Substitutions in a nanobody against a phage head-tail connector protein

The starting design is a 118-residue nanobody modelled against a phage head-tail connector protein from Eubacteriales.

Target sequence: MDNLERLKLRTNEPDEAILEDCLESAKAAIMARRYPFQEWPEELESRYLDLQFRVALAIYNKQGGEFETAHTENGVSRSYGSEGIPQELLLEITPMGKVTN

Starting nanobody: QVQLQESGGGLVQAGGSLRLSCAASGTSIRDSTGGWYRQAPGKEREFVATIYPGGLTDYADSVKGRFTISRDNAKNTVYLQMNSLKPEDTAVYYCAVADVPRGGKAYWGQGTQVTVSS

Folding the sequences together gives this model.
Amino acid sequence: MDNLERLKLRTNEPDEAILEDCLESAKAAIMARRYPFQEWPEELESRYLDLQFRVALAIYNKQGGEFETAHTENGVSRSYGSEGIPQELLLEITPMGKVTN
Amino acid sequence: QVQLQESGGGLVQAGGSLRLSCAASGTSIRDSTGGWYRQAPGKEREFVATIYPGGLTDYADSVKGRFTISRDNAKNTVYLQMNSLKPEDTAVYYCAVADVPRGGKAYWGQGTQVTVSS
Repeated sequence: MDNLERLKLRTNEPDEAILEDCLESAKAAIMARRYPFQEWPEELESRYLDLQFRVALAIYNKQGGEFETAHTENGVSRSYGSEGIPQELLLEITPMGKVTN
Repeated sequence: QVQLQESGGGLVQAGGSLRLSCAASGTSIRDSTGGWYRQAPGKEREFVATIYPGGLTDYADSVKGRFTISRDNAKNTVYLQMNSLKPEDTAVYYCAVADVPRGGKAYWGQGTQVTVSS
């Protein structure tokens, strides 16, 4: 199952373009830590595809703050970290040591 | 136009300390990855330290515990505090900034010389 289908199942979001944008944002966040100050490859490494889904879901849930409060929240606003992605997800990324030059 | 200006280099005795500064203009370091690289004569440019948006940091093994990268968003400046300097730390140090929202486009400074005498 690809990551777009996984997001469709988890979010009930009818607009695929919103989900695709979350996936691209997740890819950029992973690439930035994986390849600091380097040209990014066109494709994300397969070992980070599941992480991409989890980061994209986190991004979607932050963007849908009004969605969460409008549908399911009992008046309690959820707060994500100031950077929007939980740090534990970013810590799963091993920066390329030799290619960081 | 993005510009990075390094400062704080110089000559120092082994065991000494220096603080390098990298003042950025034309971009905000808050949403950028900041970093320091160095190049000794006849060698390839090598990684020293990175600070990511949100404050996570990484260091080369050779400098871990001696160098600290930091930033001041209000001054739009990235710092490298260099302690317990060794002659092998002698190099030109380059600041780098990568604009993560714009696909990680990287900008580089002109470099500042650090010379550690024994």

Residues are numbered sequentially along each chain, without an antibody numbering scheme. The binder sits around target Phe37, a loop residue that it surrounds with Thr33 of CDR1, Thr50 of CDR2, Ala96, Ala98 and Ala106 of CDR3, and framework Tyr37 and Trp108. CDR2 also meets helical parts of the target: Tyr52 lies against target Arg33, Asp58 forms a salt bridge with that arginine, and Leu56 rests on target Gln87 and Leu91. Binder Val100 touches target Ala32.

All structures and outcomes here are computed, and none has been confirmed by experiment. Each round makes substitutions in the parent sequence, meaning the best binder so far.

1. Is binding preserved, improved or reduced following Gly35 to Met, Thr50 to Ile and Asp58 to Gln? Prediction: Reduced. In the parent, Thr50 lies against target Phe37, Gly35 grazes it, and Asp58 pairs with target Arg33. The variant cannot be placed reliably. Crowding of the ring and loss of the charge pair are both plausible causes.

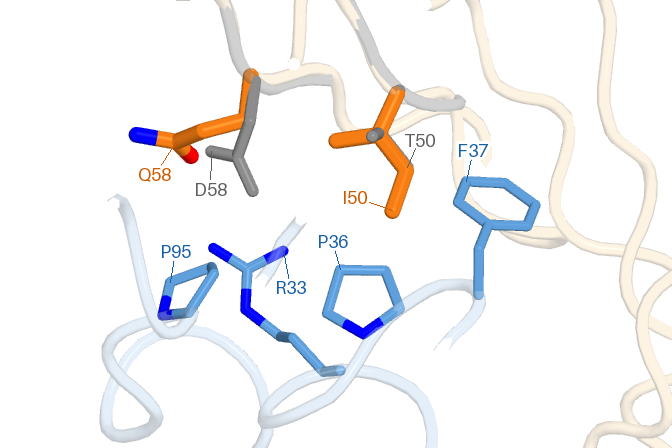
Asp58 to Gln and Thr50 to Ile, overlaid on the parent pose near target Arg33 and Phe37, with old side chains gray, new ones orange and target residues blue. The close-ups each come from a single predicted structure, whose polar contacts are dashed; only those that persist from model to model count as bonds in the text.

2. Which verdict describes the binding consequence of Gly103 to Arg? Prediction: Decline. This CDR3 glycine only brushes target Trp40. With arginine there is no dependable model of the complex, so the contacts do not explain the result.

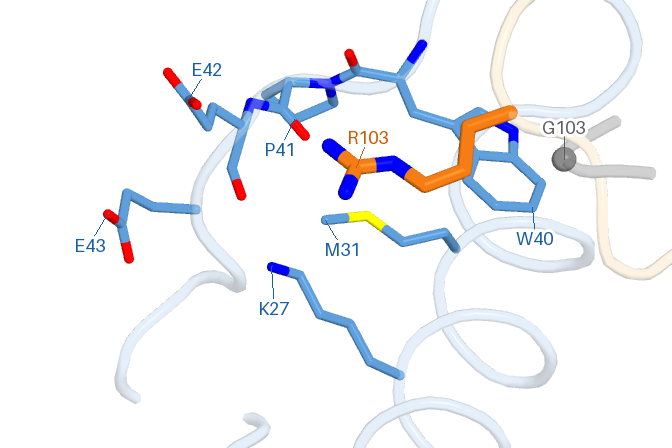
Gly103 to Arg, overlaid on the parent pose near target Trp40, Pro41 and Glu42.

3. Would the Thr33 to Gln variant bind more weakly than the parent sequence, or more strongly? Prediction: More weakly, most likely. Binder Thr33 lines the site for target Phe37, and the variant's placement is uncertain. A longer, polar side chain may fit poorly beside the aromatic ring.

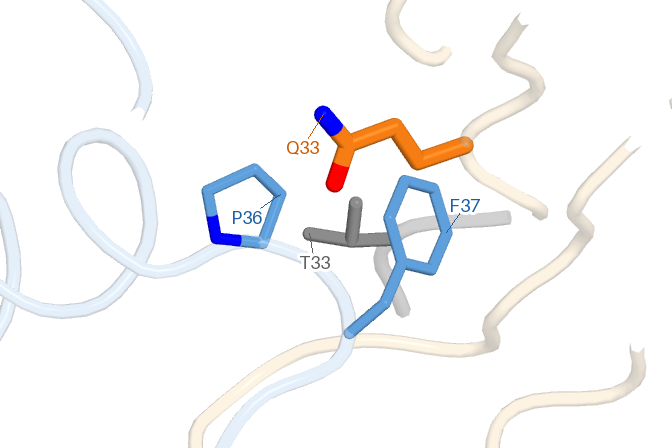
Thr33 to Gln, with target Pro36 and Phe37.

4. Is binding enhanced by Gly34 to Ser, Thr50 to Ser and Ala98 to Pro? Prediction: No, diminished. Binder Thr50 and Ala98 contact target Phe37 in the parent, with Gly34 just at its edge. No clear binding mode emerges afterward. Serine at 50 removes a methyl group and proline constrains the CDR3 backbone, but no single change can be blamed.

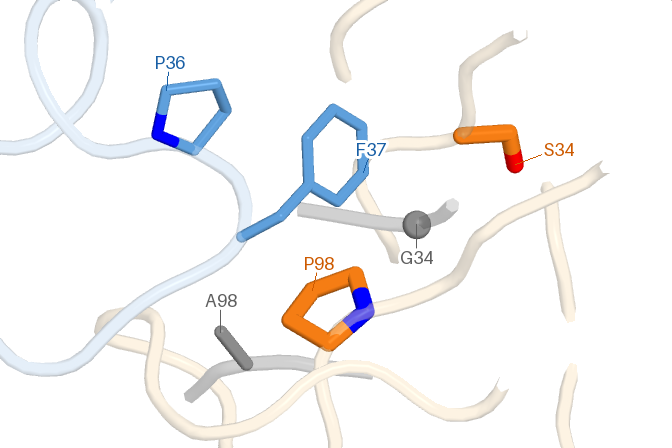
Ala98 to Pro and Gly34 to Ser, with target Pro36 and Phe37.

5. Is binding preserved, improved or reduced following Thr50 to Glu? Prediction: Reduced. The threonine sits against target Phe37, while the glutamate variant has no trustworthy pose. Burying a carboxylate beside a nonpolar ring means stripping away its water, which probably accounts for the loss.

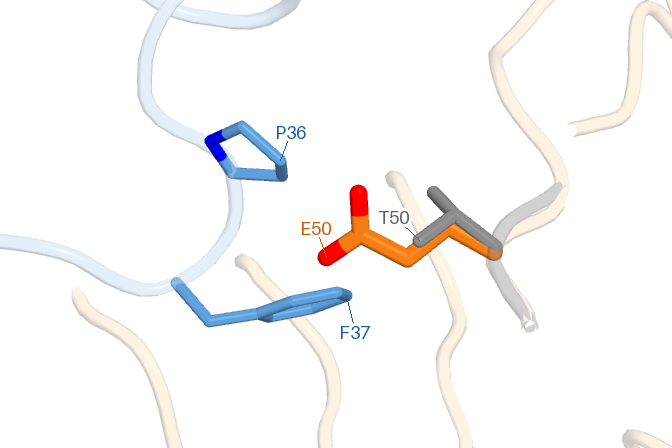
Thr50 to Glu, overlaid on the parent pose near target Pro36 and Phe37.

6. What is the binding consequence of Gly35 to Leu, Asp58 to Leu and Gly103 to Lys? Prediction: Decline. Binder Gly35 and Gly103 lightly touch target Phe37 and Trp40, respectively, and Asp58 pairs with target Arg33. The new contacts cannot be read with confidence. Leucine cannot form the salt bridge, though bulk at either glycine could also matter.

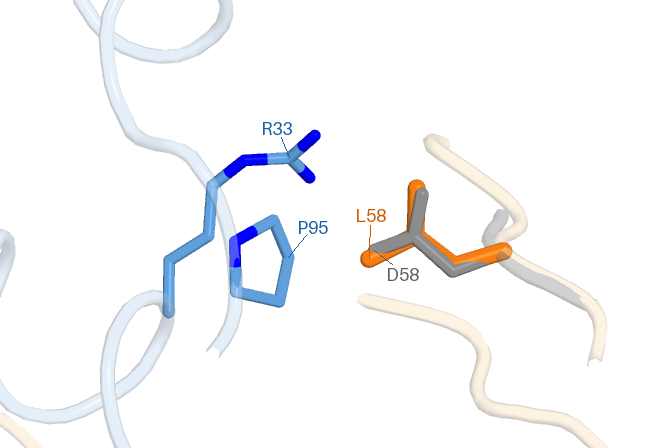
Asp58 to Leu, overlaid on the parent pose near target Arg33 and Pro95.

7. Would the Leu56 to Arg variant bind more weakly or more strongly than its parent? Prediction: More weakly, most likely. The leucine rests on target Gln87 and Leu91, and the variant finds no convincing position. Arginine would bring charge onto a partly nonpolar helical surface, and nearby target Arg33 may repel it.

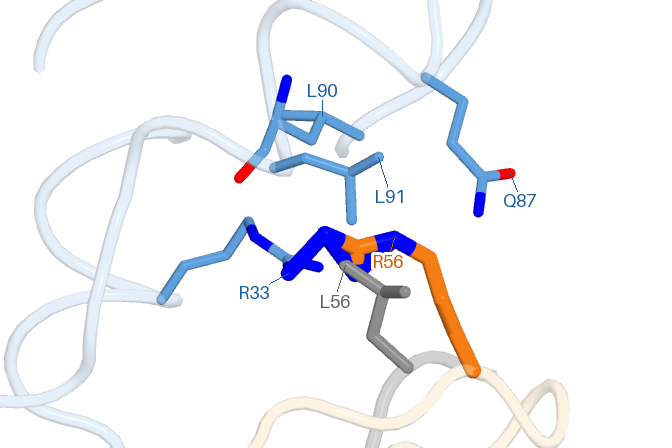
Leu56 to Arg, with target Arg33, Gln87, Leu90 and Leu91.

8. Is binding enhanced by Asp31 to Leu? Prediction: Yes, enhanced. The CDR1 aspartate has no consistent partner, whereas leucine lies against target Tyr80. The binder shifts, and its Tyr52 gains contact with target Ala32. The benefit belongs to this one substitution, probably because a nonpolar side chain can cover part of the tyrosine ring. The variant becomes the parent sequence.

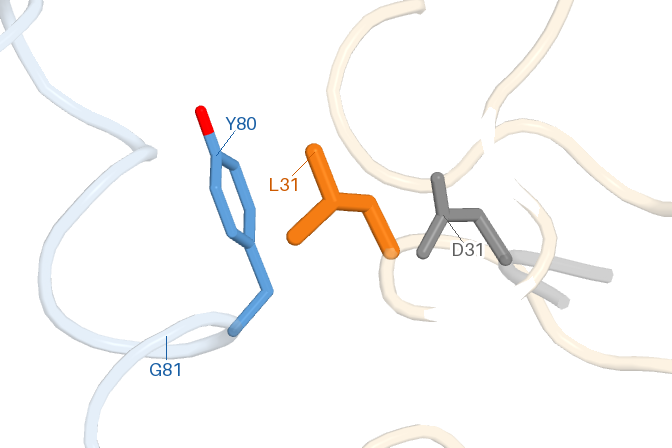
Asp31 to Leu, with target Tyr80 and Gly81.

9. Is binding preserved, improved or reduced following Thr33 to Val, Val100 to Ile and Lys105 to Val? Prediction: Improved. Binder Val33 keeps the contact with target Phe37 and adds target Ala32. Binder position 100 moves from target Trp40, its partner in the current parent, to target Ala32, which binder Tyr52 leaves. Position 105 has no lasting contact in either form. Valine offers threonine's shape without the hydroxyl, which may suit this nonpolar spot, but its effect is not isolated. All three substitutions carry forward.

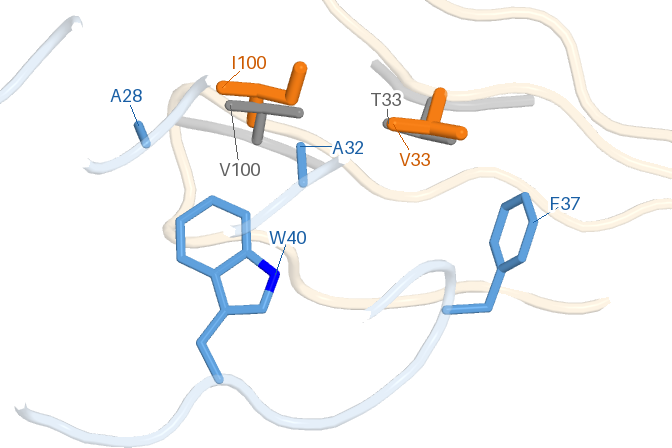
Val100 to Ile and Thr33 to Val, with target Ala32, Phe37 and Trp40.

10. Which word describes the binding consequence of Gly103 to Arg in this parent? Prediction: None, or about none. Where glycine skims target Trp40, arginine lies against it and hydrogen bonds to the backbone of target Pro41. Binder Thr50 loses contact with target Phe37, perhaps offsetting the gain. The contrast with round 2 suggests that the surrounding sequence matters. The parent is retained.

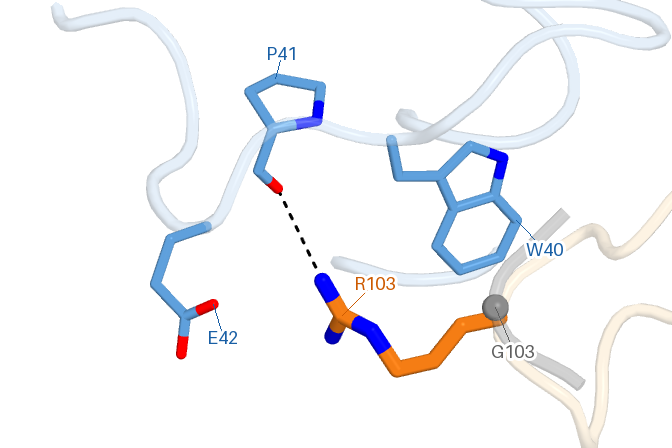
Gly103 to Arg, with target Trp40, Pro41 and Glu42.

11. Would Arg30 to Thr, Gly34 to Ile and Ala96 to Glu make binding weaker or stronger? Prediction: Much weaker, most likely. In the parent, Arg30 forms a salt bridge with target Glu83, Ala96 contacts target Phe37, and Gly34 grazes that ring. The variant cannot be positioned reliably. It removes a charge pair while adding bulk and charge near the phenylalanine, any of which could hurt.

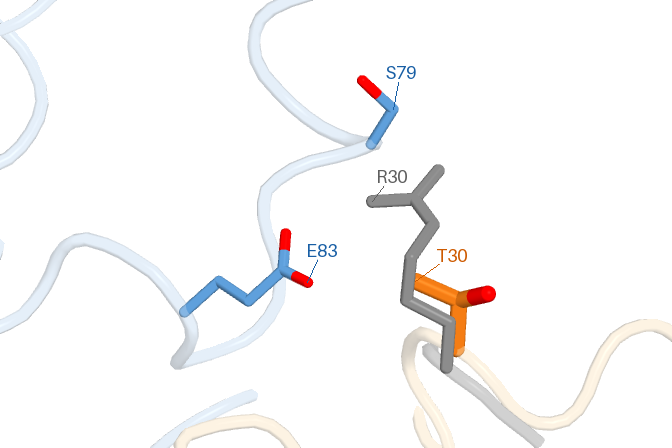
Arg30 to Thr, overlaid on the parent pose near target Ser79 and Glu83.

12. Is binding enhanced by Ala96 to Val, Ile100 to Val and Gly103 to Arg? Prediction: Yes, enhanced. Binder Val96 keeps target Phe37 in contact through a larger side chain. Val100 trades target Ala32 for target Ala28, Trp40 and Tyr80. Arg103 makes its round 10 contacts and adds a salt bridge with target Glu42. Elsewhere, binder Leu31 regains a lapsed contact with target Tyr80, and Gly54 forms a backbone hydrogen bond with target Gly81. Binder Pro53 and Leu56 release target Ser82 and Arg33, respectively. Since arginine alone is roughly neutral, one or both valines seem necessary for the gain. All three enter the parent sequence.

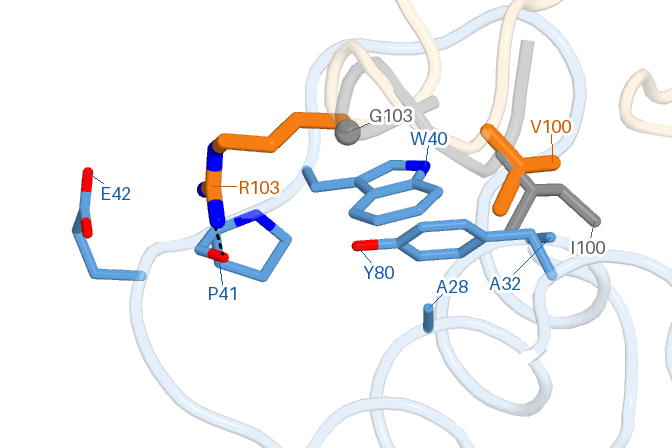
Ile100 to Val and Gly103 to Arg, with target Ala28, Trp40, Glu42 and Tyr80.

13. Is binding preserved, improved or reduced following Gly34 to Ala, Tyr52 to Glu and Arg103 to Asn? Prediction: Greatly reduced. Binder Glu52 gains a salt bridge with target Arg33 but lacks the parent tyrosine's contact with target Ala32. Asn103 keeps target Trp40 and loses the bonds to target Pro41 and Glu42, while position 34 still only grazes target Phe37. The binder shifts, separating its Gly54 from target Gly81 and its Val100 from target Trp40. The new charge pair apparently cannot repay these losses.

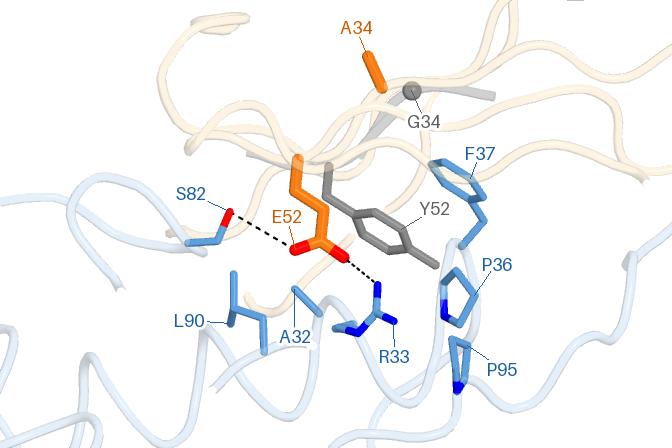
Tyr52 to Glu and Gly34 to Ala, with target Ala32, Arg33 and Phe37.

14. What is the binding consequence of Arg30 to Leu? Prediction: Decline. The salt bridge with target Glu83 disappears, and leucine finds no regular partner. Binder Gly54 loses its hydrogen bond to target Gly81 as Pro53 gains one to target Ser82. Unlike neighboring position 31, this site seems to need a charged side chain more than a nonpolar one.

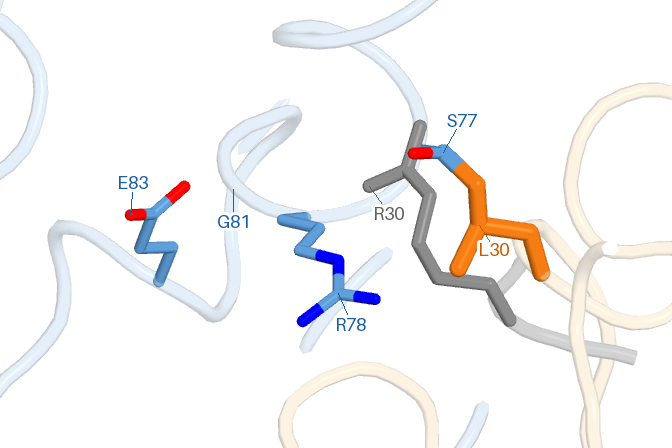
Arg30 to Leu, with target Gly81 and Glu83.

15. Would Gly54 to Leu, Val100 to Met and Pro101 to Met make binding weaker or stronger? Prediction: Far weaker, most likely. Binder Leu54 reaches target Ile85 and Leu90 but gives up the backbone bond to target Gly81. Met100 adds target Ala32 and Leu56 adds target Arg33, while Met101 loses proline's contact with target Tyr80. Binder Arg30 and Pro53 also part from target Glu83 and Gly81. The added packing seems a poor exchange for a close fit along this target loop.

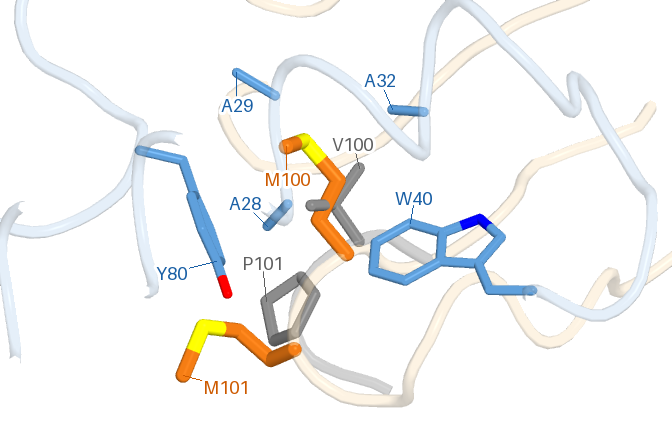
Val100 to Met and Pro101 to Met, with target Ala28, Ala32, Trp40 and Tyr80.

16. Is binding enhanced by Val96 to Ala, Pro101 to Ser and Arg103 to Gly? Prediction: No, diminished. Binder Ala96 still meets target Phe37, but Ser101 leaves target Tyr80. Gly103 lacks arginine's polar bonds and scarcely reaches target Trp40, which binder Val100 also loses. Binder Pro53 and Gly54 release target Gly81. New contacts from binder Phe47 to target Lys98 and from Pro53 to target Ser82 appear insufficient to compensate.

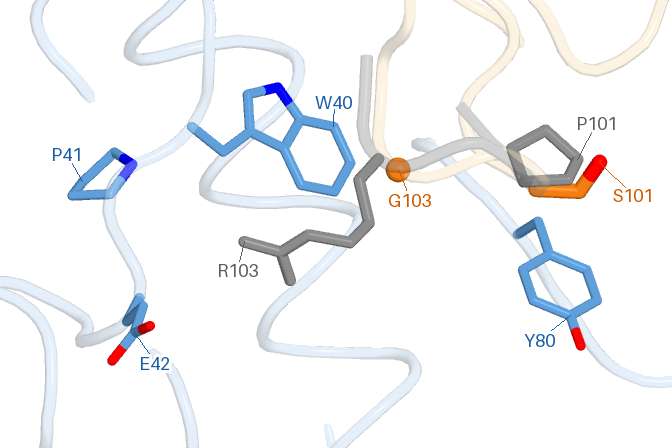
Arg103 to Gly and Pro101 to Ser, with target Trp40, Pro41, Glu42 and Tyr80.

17. Is binding preserved, improved or reduced following Gly34 to Ala, Pro53 to Leu and Pro101 to Ala? Prediction: Reduced. Binder position 53 moves from target Gly81 to target Ala32, while 34 stays at the edge of target Phe37. Binder Ala101 and Leu31 both lose target Tyr80. Binder Tyr52 gains target Pro36 and Pro95, and Leu56 gains target Arg33, but Asp58 no longer pairs with that arginine and Gly54 loses its backbone bond. Removing the prolines may loosen the binder's loops.

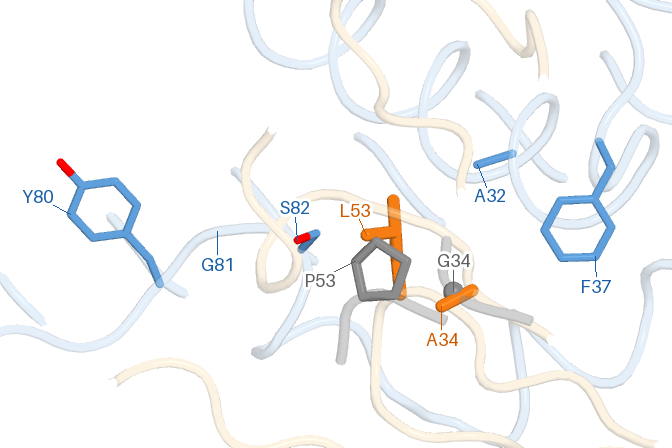
Pro53 to Leu and Gly34 to Ala, with target Ala32, Phe37 and Gly81.

The best design overall comes from round 12. It has a confidently modelled interface and is predicted to bind far better than the start. It carries Asp31 to Leu, Thr33 to Val, Ala96 to Val, Gly103 to Arg and Lys105 to Val, with position 100 back at valine.

Final sequence: QVQLQESGGGLVQAGGSLRLSCAASGTSIRLSVGGWYRQAPGKEREFVATIYPGGLTDYADSVKGRFTISRDNAKNTVYLQMNSLKPEDTAVYYCVVADVPRRGVAYWGQGTQVTVSS

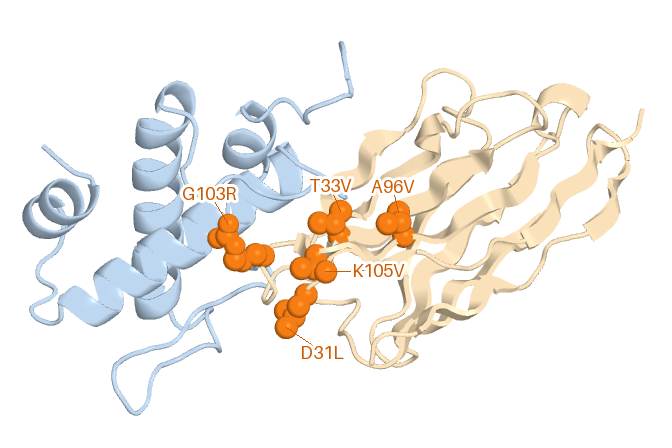
The whole final complex, with the target pale blue, the binder pale orange and side chains that differ from the start as orange spheres.

The predictions favor an uncharged, largely nonpolar pocket for target Phe37, built from compact side chains at binder positions 33, 50, 96, 98 and 106 alongside Tyr37. They also favor nonpolar cover for target Tyr80 from binder Leu31, Val100 and Pro101, with the clearest evidence for Leu31. On the target's helices, they support keeping binder Tyr52 and Leu56.

Around this core, the favored design matches charges: binder Arg30 with target Glu83, binder Asp58 with target Arg33 and Lys98, and binder Arg103 with target Glu42 beside target Trp40. Arg103 accompanies a gain only in combination with other changes.

Single substitutions argue against glutamine at binder position 33, glutamate at 50, arginine at 56 and leucine at 30. Combined ones suggest, less firmly, keeping binder Gly34, Gly35, Gly54, Pro53 and Pro101. Extra packing is not favored when it comes at the cost of the fit along the target loop from Tyr80 to Glu83.